A binder for this site on a YokU family protein from Bacillaceae faced a mixed chemical problem. A strand offered backbone hydrogen bonds, aromatic and aliphatic side chains offered surfaces to cover, and nearby glutamates made part of the site acidic.

Target sequence: MQCKWCNSVNAFDSLEPAYWELPDGTRAVEMKDVPSIKCPDCDMVYIEEDMIEKIETHLMLINTKNLGATFTFKEFMDQPTLLKKNYFALNENS

Starting sequence of the 89-residue minibinder: GRTYLVSSRARLAPGQPDPDLEARNIIIDIRDGRARVQAEIDGRLFVTPWRRAADRLRRLLEDGDRILRIRIFGQEFEAEVRDVRVIDN

Predicted starting complex, target first:
Amino acid sequence: MQCKWCNSVNAFDSLEPAYWELPDGTRAVEMKDVPSIKCPDCDMVYIEEDMIEKIETHLMLINTKNLGATFTFKEFMDQPTLLKKNYFALNENS
Amino acid sequence: GRTYLVSSRARLAPGQPDPDLEARNIIIDIRDGRARVQAEIDGRLFVTPWRRAADRLRRLLEDGDRILRIRIFGQEFEAEVRDVRVIDN
Repeated sequence: MQCKWCNSVNAFDSLEPAYWELPDGTRAVEMKDVPSIKCPDCDMVYIEEDMIEKIETHLMLINTKNLGATFTFKEFMDQPTLLKKNYFALNENS
Repeated sequence: GRTYLVSSRARLAPGQPDPDLEARNIIIDIRDGRARVQAEIDGRLFVTPWRRAADRLRRLLEDGDRILRIRIFGQEFEAEVRDVRVIDN
């Protein structure tokens, strides 16, 4: 695949640890085995924008307290998402 | 529009406790007056949330080859902006 840094066609999929600062700035989490791109020609490694957006979206849909400070991408994506009907049923007892 | 600002190297800003710490592979996404930074520090990838940073980035865009200051996990890095490329999605 094509490297965004040097345009090499030799870039390849890799699994990398990544540290994610949470939006409130008060804590970070380590996510292991994050799908990433590595280029052997320029030694750059990066996470594609679509993958970052996927992770950011999932962070908003799950309860991260169950994961602790360190977890794999698979564990992260396997977390049950908060359903919209479950939000209202659990949080709004009228 | 989304724009990436890309730099290959940044060092801790002067006056920081560990001057040998280096960030590289710096990718900046700019969207709606906000910026998100991805960088490699000590062989590890770091991703920040979206933050309002338009003033620092706008100064960079206006001046070209300038020093970029970025904050990653409470630490400020200085990148010498030499190889910036703008990538539209």

All structures and effects described here came from prediction rather than measurement, and may not reflect real binding. Each mutant was built on, and compared with, the best design at that point, called the parent sequence.

The combination p.Val6Ala + p.Asp29Asn + p.Gln38Ile was predicted to be detrimental to binding. The binder's Gln38 had rested on the target's Tyr46 and Ile47 and hydrogen-bonded to the Ile47 backbone. Isoleucine, lacking a polar side chain, lay against the target's Ile52 instead. That loss may have outweighed removing the binder's Asp29 charge from beside the target's Glu49.

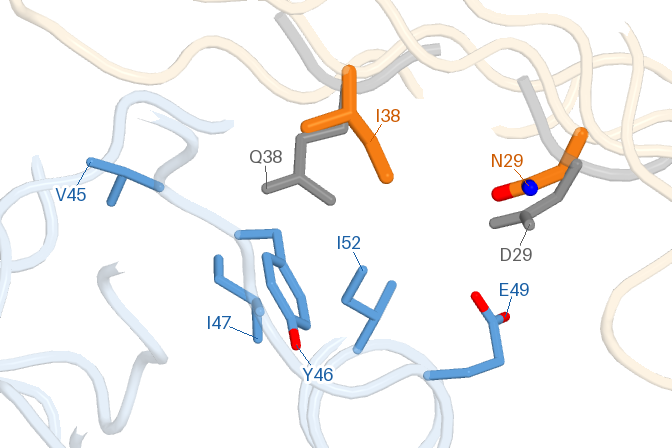
The mutations p.Gln38Ile and p.Asp29Asn near the target's Tyr46, Ile47, Glu49 and Ile52, with old side chains gray, new ones orange and target residues blue. Each close-up shows one of several predicted models, with close polar atoms joined by dashes; the text goes by what most predictions agree on, which may be fewer bonds.

Relative to the parent sequence, p.Glu40Met + p.Arg51His left the modelled association about the same. On the binder, Met40 settled against the target's Met44 and Val45, while His51 gave up the loop's salt bridge to the target's Glu21. The effects were either small or offsetting, and neither mutation was kept.

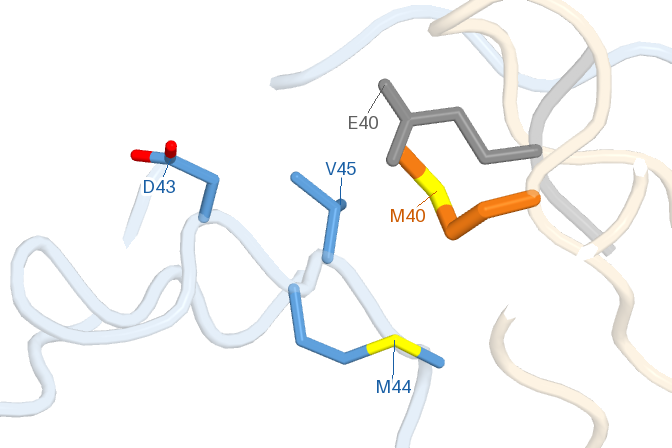
The mutation p.Glu40Met beside the target's Asp43, Met44 and Val45.

In the p.Arg2His + p.Ser7Trp mutant, binding was expected to be about as strong as before. Binder position 2 had no lasting contact either way. The new tryptophan leaned on the target's Trp5, which serine had only grazed, but the extra contact brought no evident gain.

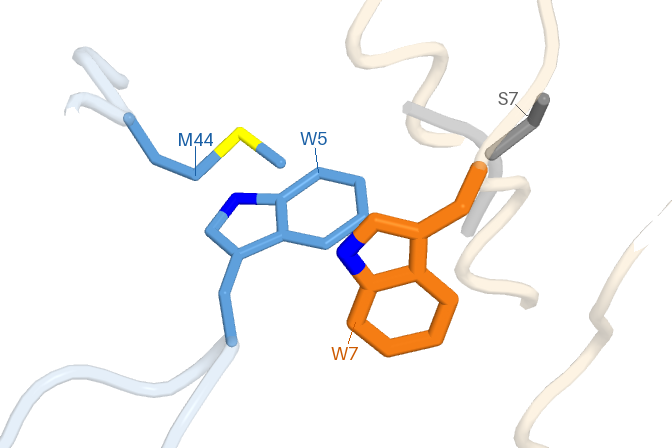
The mutation p.Ser7Trp beside the target's Trp5 and Met44.

The pair p.Thr3Ile + p.Pro49Ser appeared beneficial to predicted binding. The binder's Ile3 reached the target's Glu49, where threonine had made no stable contact. Its Ser49 kept proline's packing on the target's Glu21 and Pro23 and added hydrogen bonding to Glu21, plausibly because serine has the backbone NH and hydroxyl that proline lacks. Both mutations entered the parent sequence.

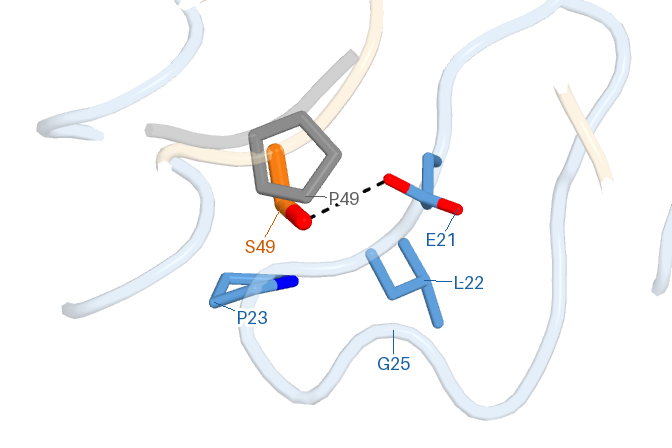
The mutation p.Pro49Ser beside the target's Glu21, Leu22 and Pro23.

Against this new parent, p.Arg24Tyr + p.Val47Trp + p.Ser49Tyr greatly weakened the computed association, and no reliable complex emerged. The binder's Val47 had paired backbones with the target's Tyr19 and Glu21 and touched Trp20. Large rings there and at nearby position 49 may have crowded the pairing, though new contacts could not be read.

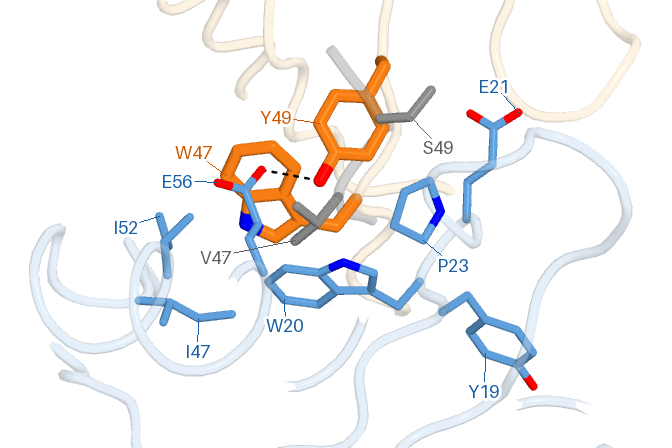
The mutations p.Val47Trp and p.Ser49Tyr near the target's Tyr19, Trp20, Glu21 and Pro23.

With p.Arg44Tyr + p.Phe46His, the modelled binding was roughly as strong as the parent's. The binder's Tyr44 traded arginine's hydrogen bond to the target's Tyr19 for packing on Pro17, while still touching Tyr19. Its His46 lay on that tyrosine as phenylalanine had, suggesting that either ring would serve. The parent sequence stayed unchanged.

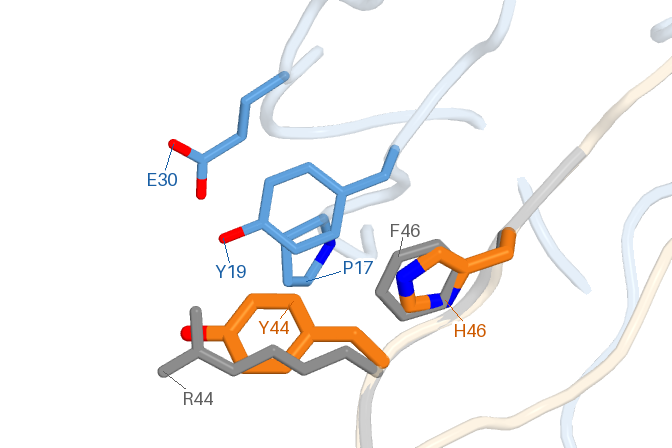
The mutations p.Arg44Tyr and p.Phe46His near the target's Pro17, Tyr19 and Glu30.

The set p.Arg24Tyr + p.Phe46Met + p.Val47Glu was predicted to be severely detrimental, leaving the binder without a trustworthy placement. A carboxylate at binder position 47 may have suited neither the target's Trp20 nor the acidic surroundings. However, the binder also lost its ring against the target's Tyr19, and Tyr24 was shared with the earlier unplaced mutant, so the cause remained open.

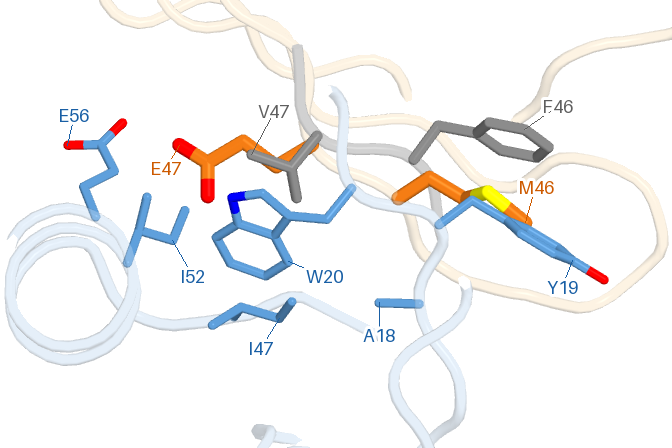
The mutations p.Val47Glu and p.Phe46Met, laid onto the parent's pose near the target's Tyr19, Trp20 and Ile52.

Relative to the parent sequence, p.Arg44Glu + p.Val47Gly sharply weakened the predicted association. The binder's Gly47 kept its backbone bond to the target's Tyr19 but lost Trp20 and Glu21, and its Ser49 also let go of Glu21. Flexible glycine probably loosened this end of the strand pairing. The binder's Glu44 meanwhile touched the target's Tyr19 without arginine's hydrogen bond.

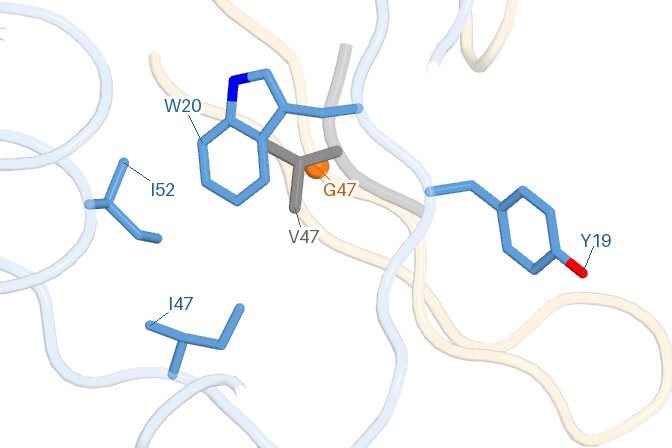
The mutation p.Val47Gly near the target's Tyr19, Trp20, Ile47 and Ile52.

In the p.Gln38Ile + p.Ser49Ile mutant, binding was computed to be far weaker, with no dependable docked structure. Both mutations replaced hydrogen-bonding side chains with branched hydrocarbon. This presumably left the target's Ile47 backbone and Glu21 short of polar partners.

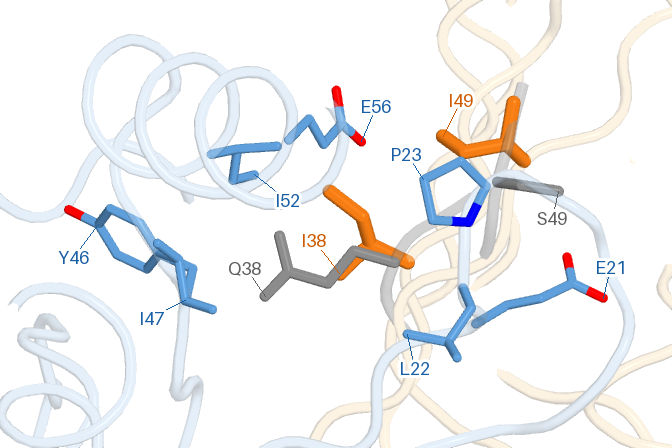
The mutations p.Ser49Ile and p.Gln38Ile near the target's Glu21, Pro23, Tyr46 and Ile47.

The combination p.Phe46His + p.Val47Gln + p.Ala54Ser appeared beneficial in the prediction and was carried forward. The binder's Gln47 preserved valine's backbone pairing and contact with the target's Trp20, and its longer side chain also reached Ile52. It was the likeliest contributor, since the binder's His46 simply stayed on the target's Tyr19 and its Ser54 had no consistent contact.

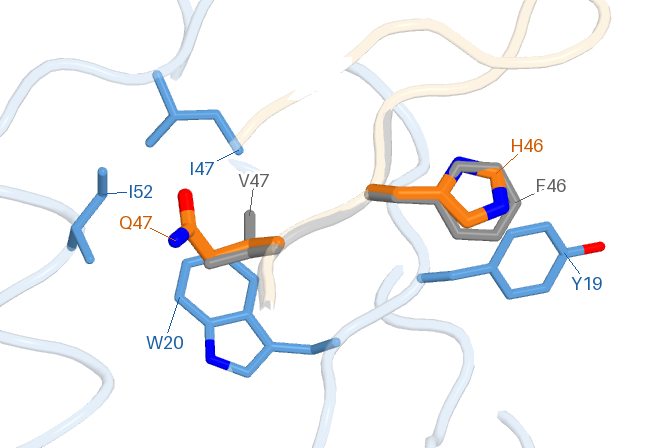
The mutations p.Val47Gln and p.Phe46His near the target's Tyr19, Trp20 and Ile52.

Compared with that parent, p.Arg44Tyr + p.Ser49Asn weakened the modelled association. The binder's Asn49 retained the backbone bond to the target's Glu21 but lost serine's side-chain bond and its packing on Glu21 and Pro23. Its Tyr44 gave up a salt bridge that arginine now made with the target's Glu30. Tyrosine had been tolerated earlier, which pointed tentatively to the asparagine.

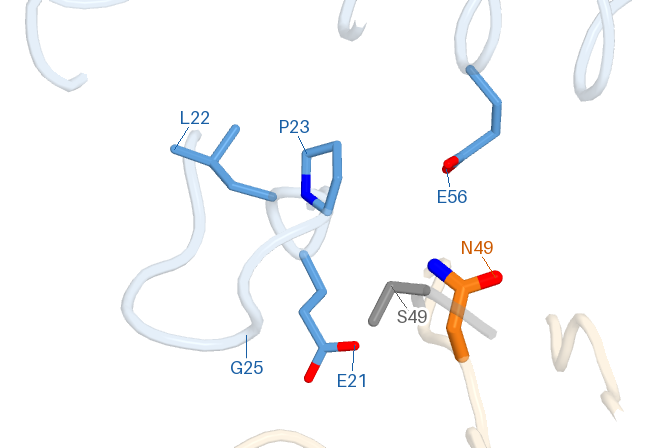
The mutation p.Ser49Asn near the target's Glu21, Pro23 and Gly25.

In the p.Arg36Gly + p.Glu40Arg + p.Leu45Ile mutant, expected binding roughly matched the parent's. The binder's Gly36 abandoned packing and salt bridges along the target's helix at Ile52, Glu53 and Glu56. Its Arg40 perhaps compensated by bonding to the target's Asp43 backbone and covering Val45. Its Ile45 kept leucine's contacts except the target's Tyr46. None was retained.

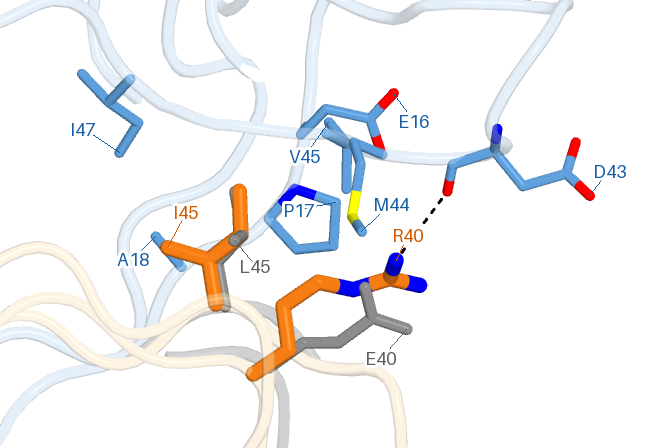
The mutations p.Leu45Ile and p.Glu40Arg near the target's Ala18, Asp43, Val45 and Ile47.

The pair p.Val6Tyr + p.Arg85Gln was predicted to be detrimental. The binder's Tyr6 gained packing on the target's Trp5 and Met44, but its Gln85 merely lay on Trp5, without arginine's bond to the Lys4 backbone. The binder's Ile3 and Leu5 also lost their contacts, suggesting that the added ring came with a displaced first strand.

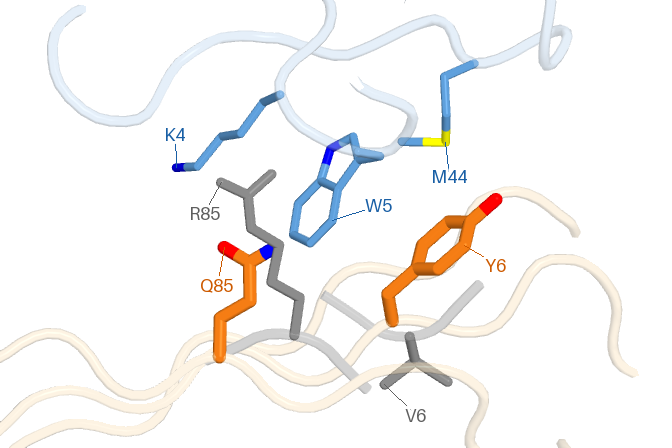
The mutations p.Arg85Gln and p.Val6Tyr near the target's Lys4, Trp5 and Met44, with the old binder laid onto the new pose.

Relative to the parent sequence, p.Ser7Asp + p.Asn25Ala strengthened the computed association, and both were kept. The binder's Ala25 touched the target's Trp5 as well as Met44, whereas asparagine in the parent had packed only on Met44. A methyl group may have nestled better against these nonpolar side chains. The binder's Asp7 only brushed them, so its role was unclear.

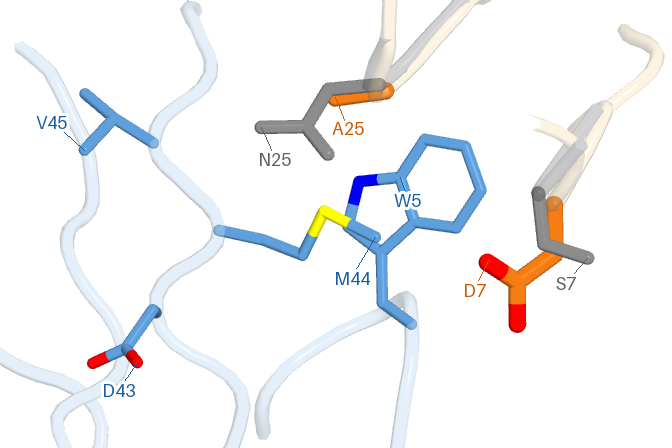
The mutations p.Asn25Ala and p.Ser7Asp near the target's Trp5, Asp43 and Met44.

With p.Leu45Ile + p.Gln47Lys, predicted binding was weaker than the parent's. Both binder positions kept their contacts, and Lys47 added a bond to the target's Glu21 backbone and a salt bridge to Glu56. Yet the binder's Arg36 lost that same glutamate, so lysine may simply have displaced an existing partner.

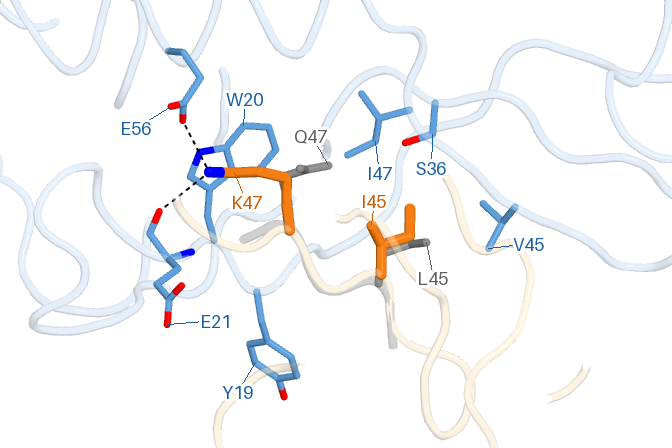
The mutations p.Leu45Ile and p.Gln47Lys near the target's Trp20, Glu21, Val45 and Glu56.

The set p.Glu40Gln + p.Leu45Lys + p.Arg51Thr appeared strongly detrimental to modelled binding. The binder's Lys45 lost leucine's packing on the target's Tyr46 and Ile47, and its charge probably suited that nonpolar patch poorly. Its Thr51 and Ser49 no longer bonded to the target's Glu21, while its Gln40 only skimmed the surface.

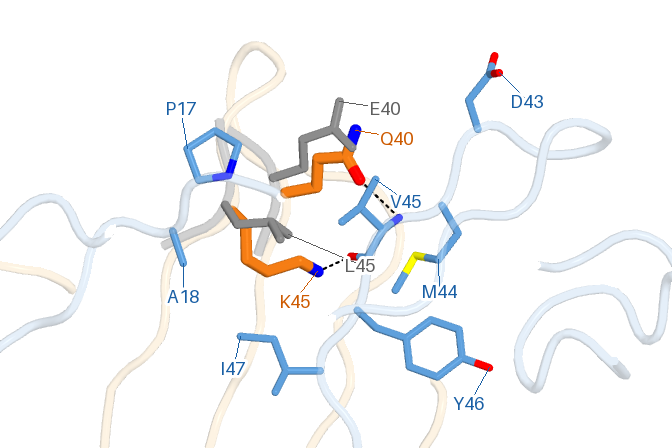
The mutations p.Leu45Lys and p.Glu40Gln near the target's Ala18, Val45, Tyr46 and Ile47.

Against the parent sequence, p.Ile3Ser + p.Asp7Leu weakened the expected association. The binder's Ser3 no longer reached the target's Glu49, and its Leu7 hardly met Trp5. Its Arg2 picked up a salt bridge to the target's Glu49, but its Leu5 left Lys4 and Trp5, again suggesting an unhelpful shift of the first strand.

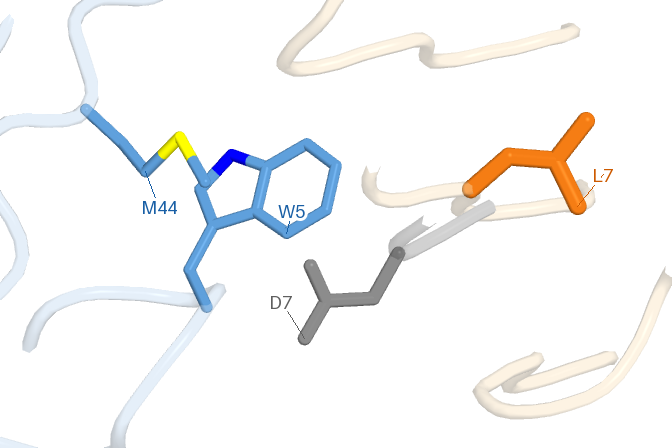
The mutation p.Asp7Leu near the target's Trp5 and Met44.

In the p.Leu45Val + p.Thr48Asn mutant, computed binding was much weaker. The binder's Val45 kept the backbone pairing but fell short of the target's Tyr46, and its Arg36 and Trp50 lost Glu56. Its Asn48, like threonine, scarcely touched the target's Glu21. Isoleucine had once lost the same tyrosine contact without a net penalty, so the contacts did not fully explain this drop.

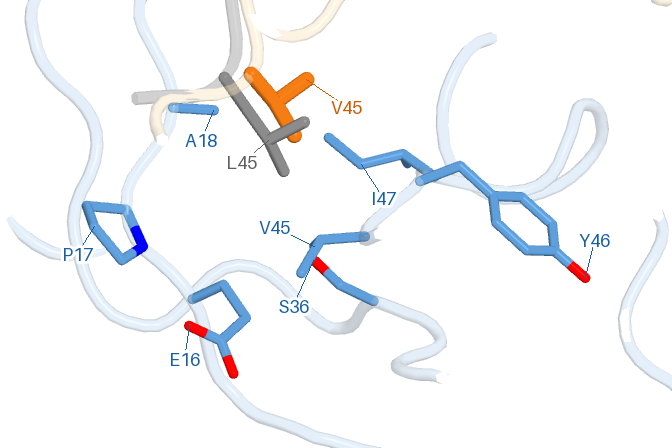
The mutation p.Leu45Val near the target's Ala18, Val45, Tyr46 and Ile47.

The combination p.Ala25Leu + p.Glu40Gly + p.Gln47Asn was predicted to be highly detrimental. The binder's Leu25 lost alanine's snug contact with the target's Trp5 and Met44, and its Asn47, a methylene shorter than glutamine, missed the target's Ile52. Glycine at binder position 40 made no lasting contact and may also have destabilized its strand.

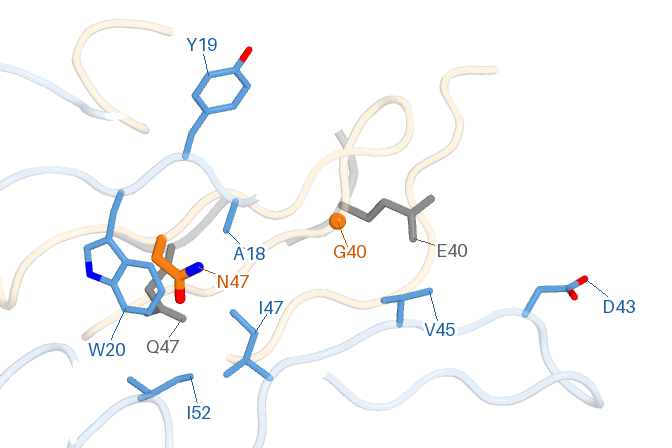
The mutations p.Gln47Asn and p.Glu40Gly near the target's Trp20, Val45 and Ile52.

The best design therefore carried p.Thr3Ile + p.Ser7Asp + p.Asn25Ala + p.Phe46His + p.Val47Gln + p.Pro49Ser + p.Ala54Ser. Its interface was modelled with confidence, and its predicted binding was far better than the starting design's.

Final sequence: GRIYLVDSRARLAPGQPDPDLEARAIIIDIRDGRARVQAEIDGRLHQTSWRRASDRLRRLLEDGDRILRIRIFGQEFEAEVRDVRVIDN

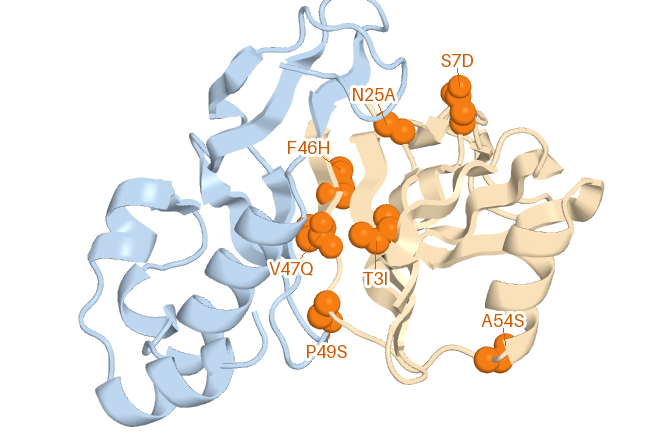
The final complex, with the target pale blue, the binder pale orange and side chains that differ from the start as orange spheres.

Since mutations always came in groups, each positional preference remained an inference. The predictions favored a binder strand whose residues 45 and 47 paired with the target's Tyr19 and Glu21 backbone. Along it, they favored leucine, or possibly isoleucine, at 45 on the target's nonpolar patch, a ring at 46 against Tyr19, and a long, neutral glutamine at 47 spanning Trp20 and Ile52. A small hydrogen-bonding serine at binder position 49 suited the target's Glu21.

Around that core, the favored binder had Gln38 bonded to the target's Ile47 backbone, Ile3 against the target's Glu49, a small Ala25 beside the target's Trp5 and Met44, and Arg85 on the backbone near the target's Lys4. The predictions argued against lysine or valine at binder position 45, against glycine, asparagine, tryptophan or a charge at 47, and against bulk at 49. New salt bridges and aromatic contacts offered little when they came at the expense of existing ones.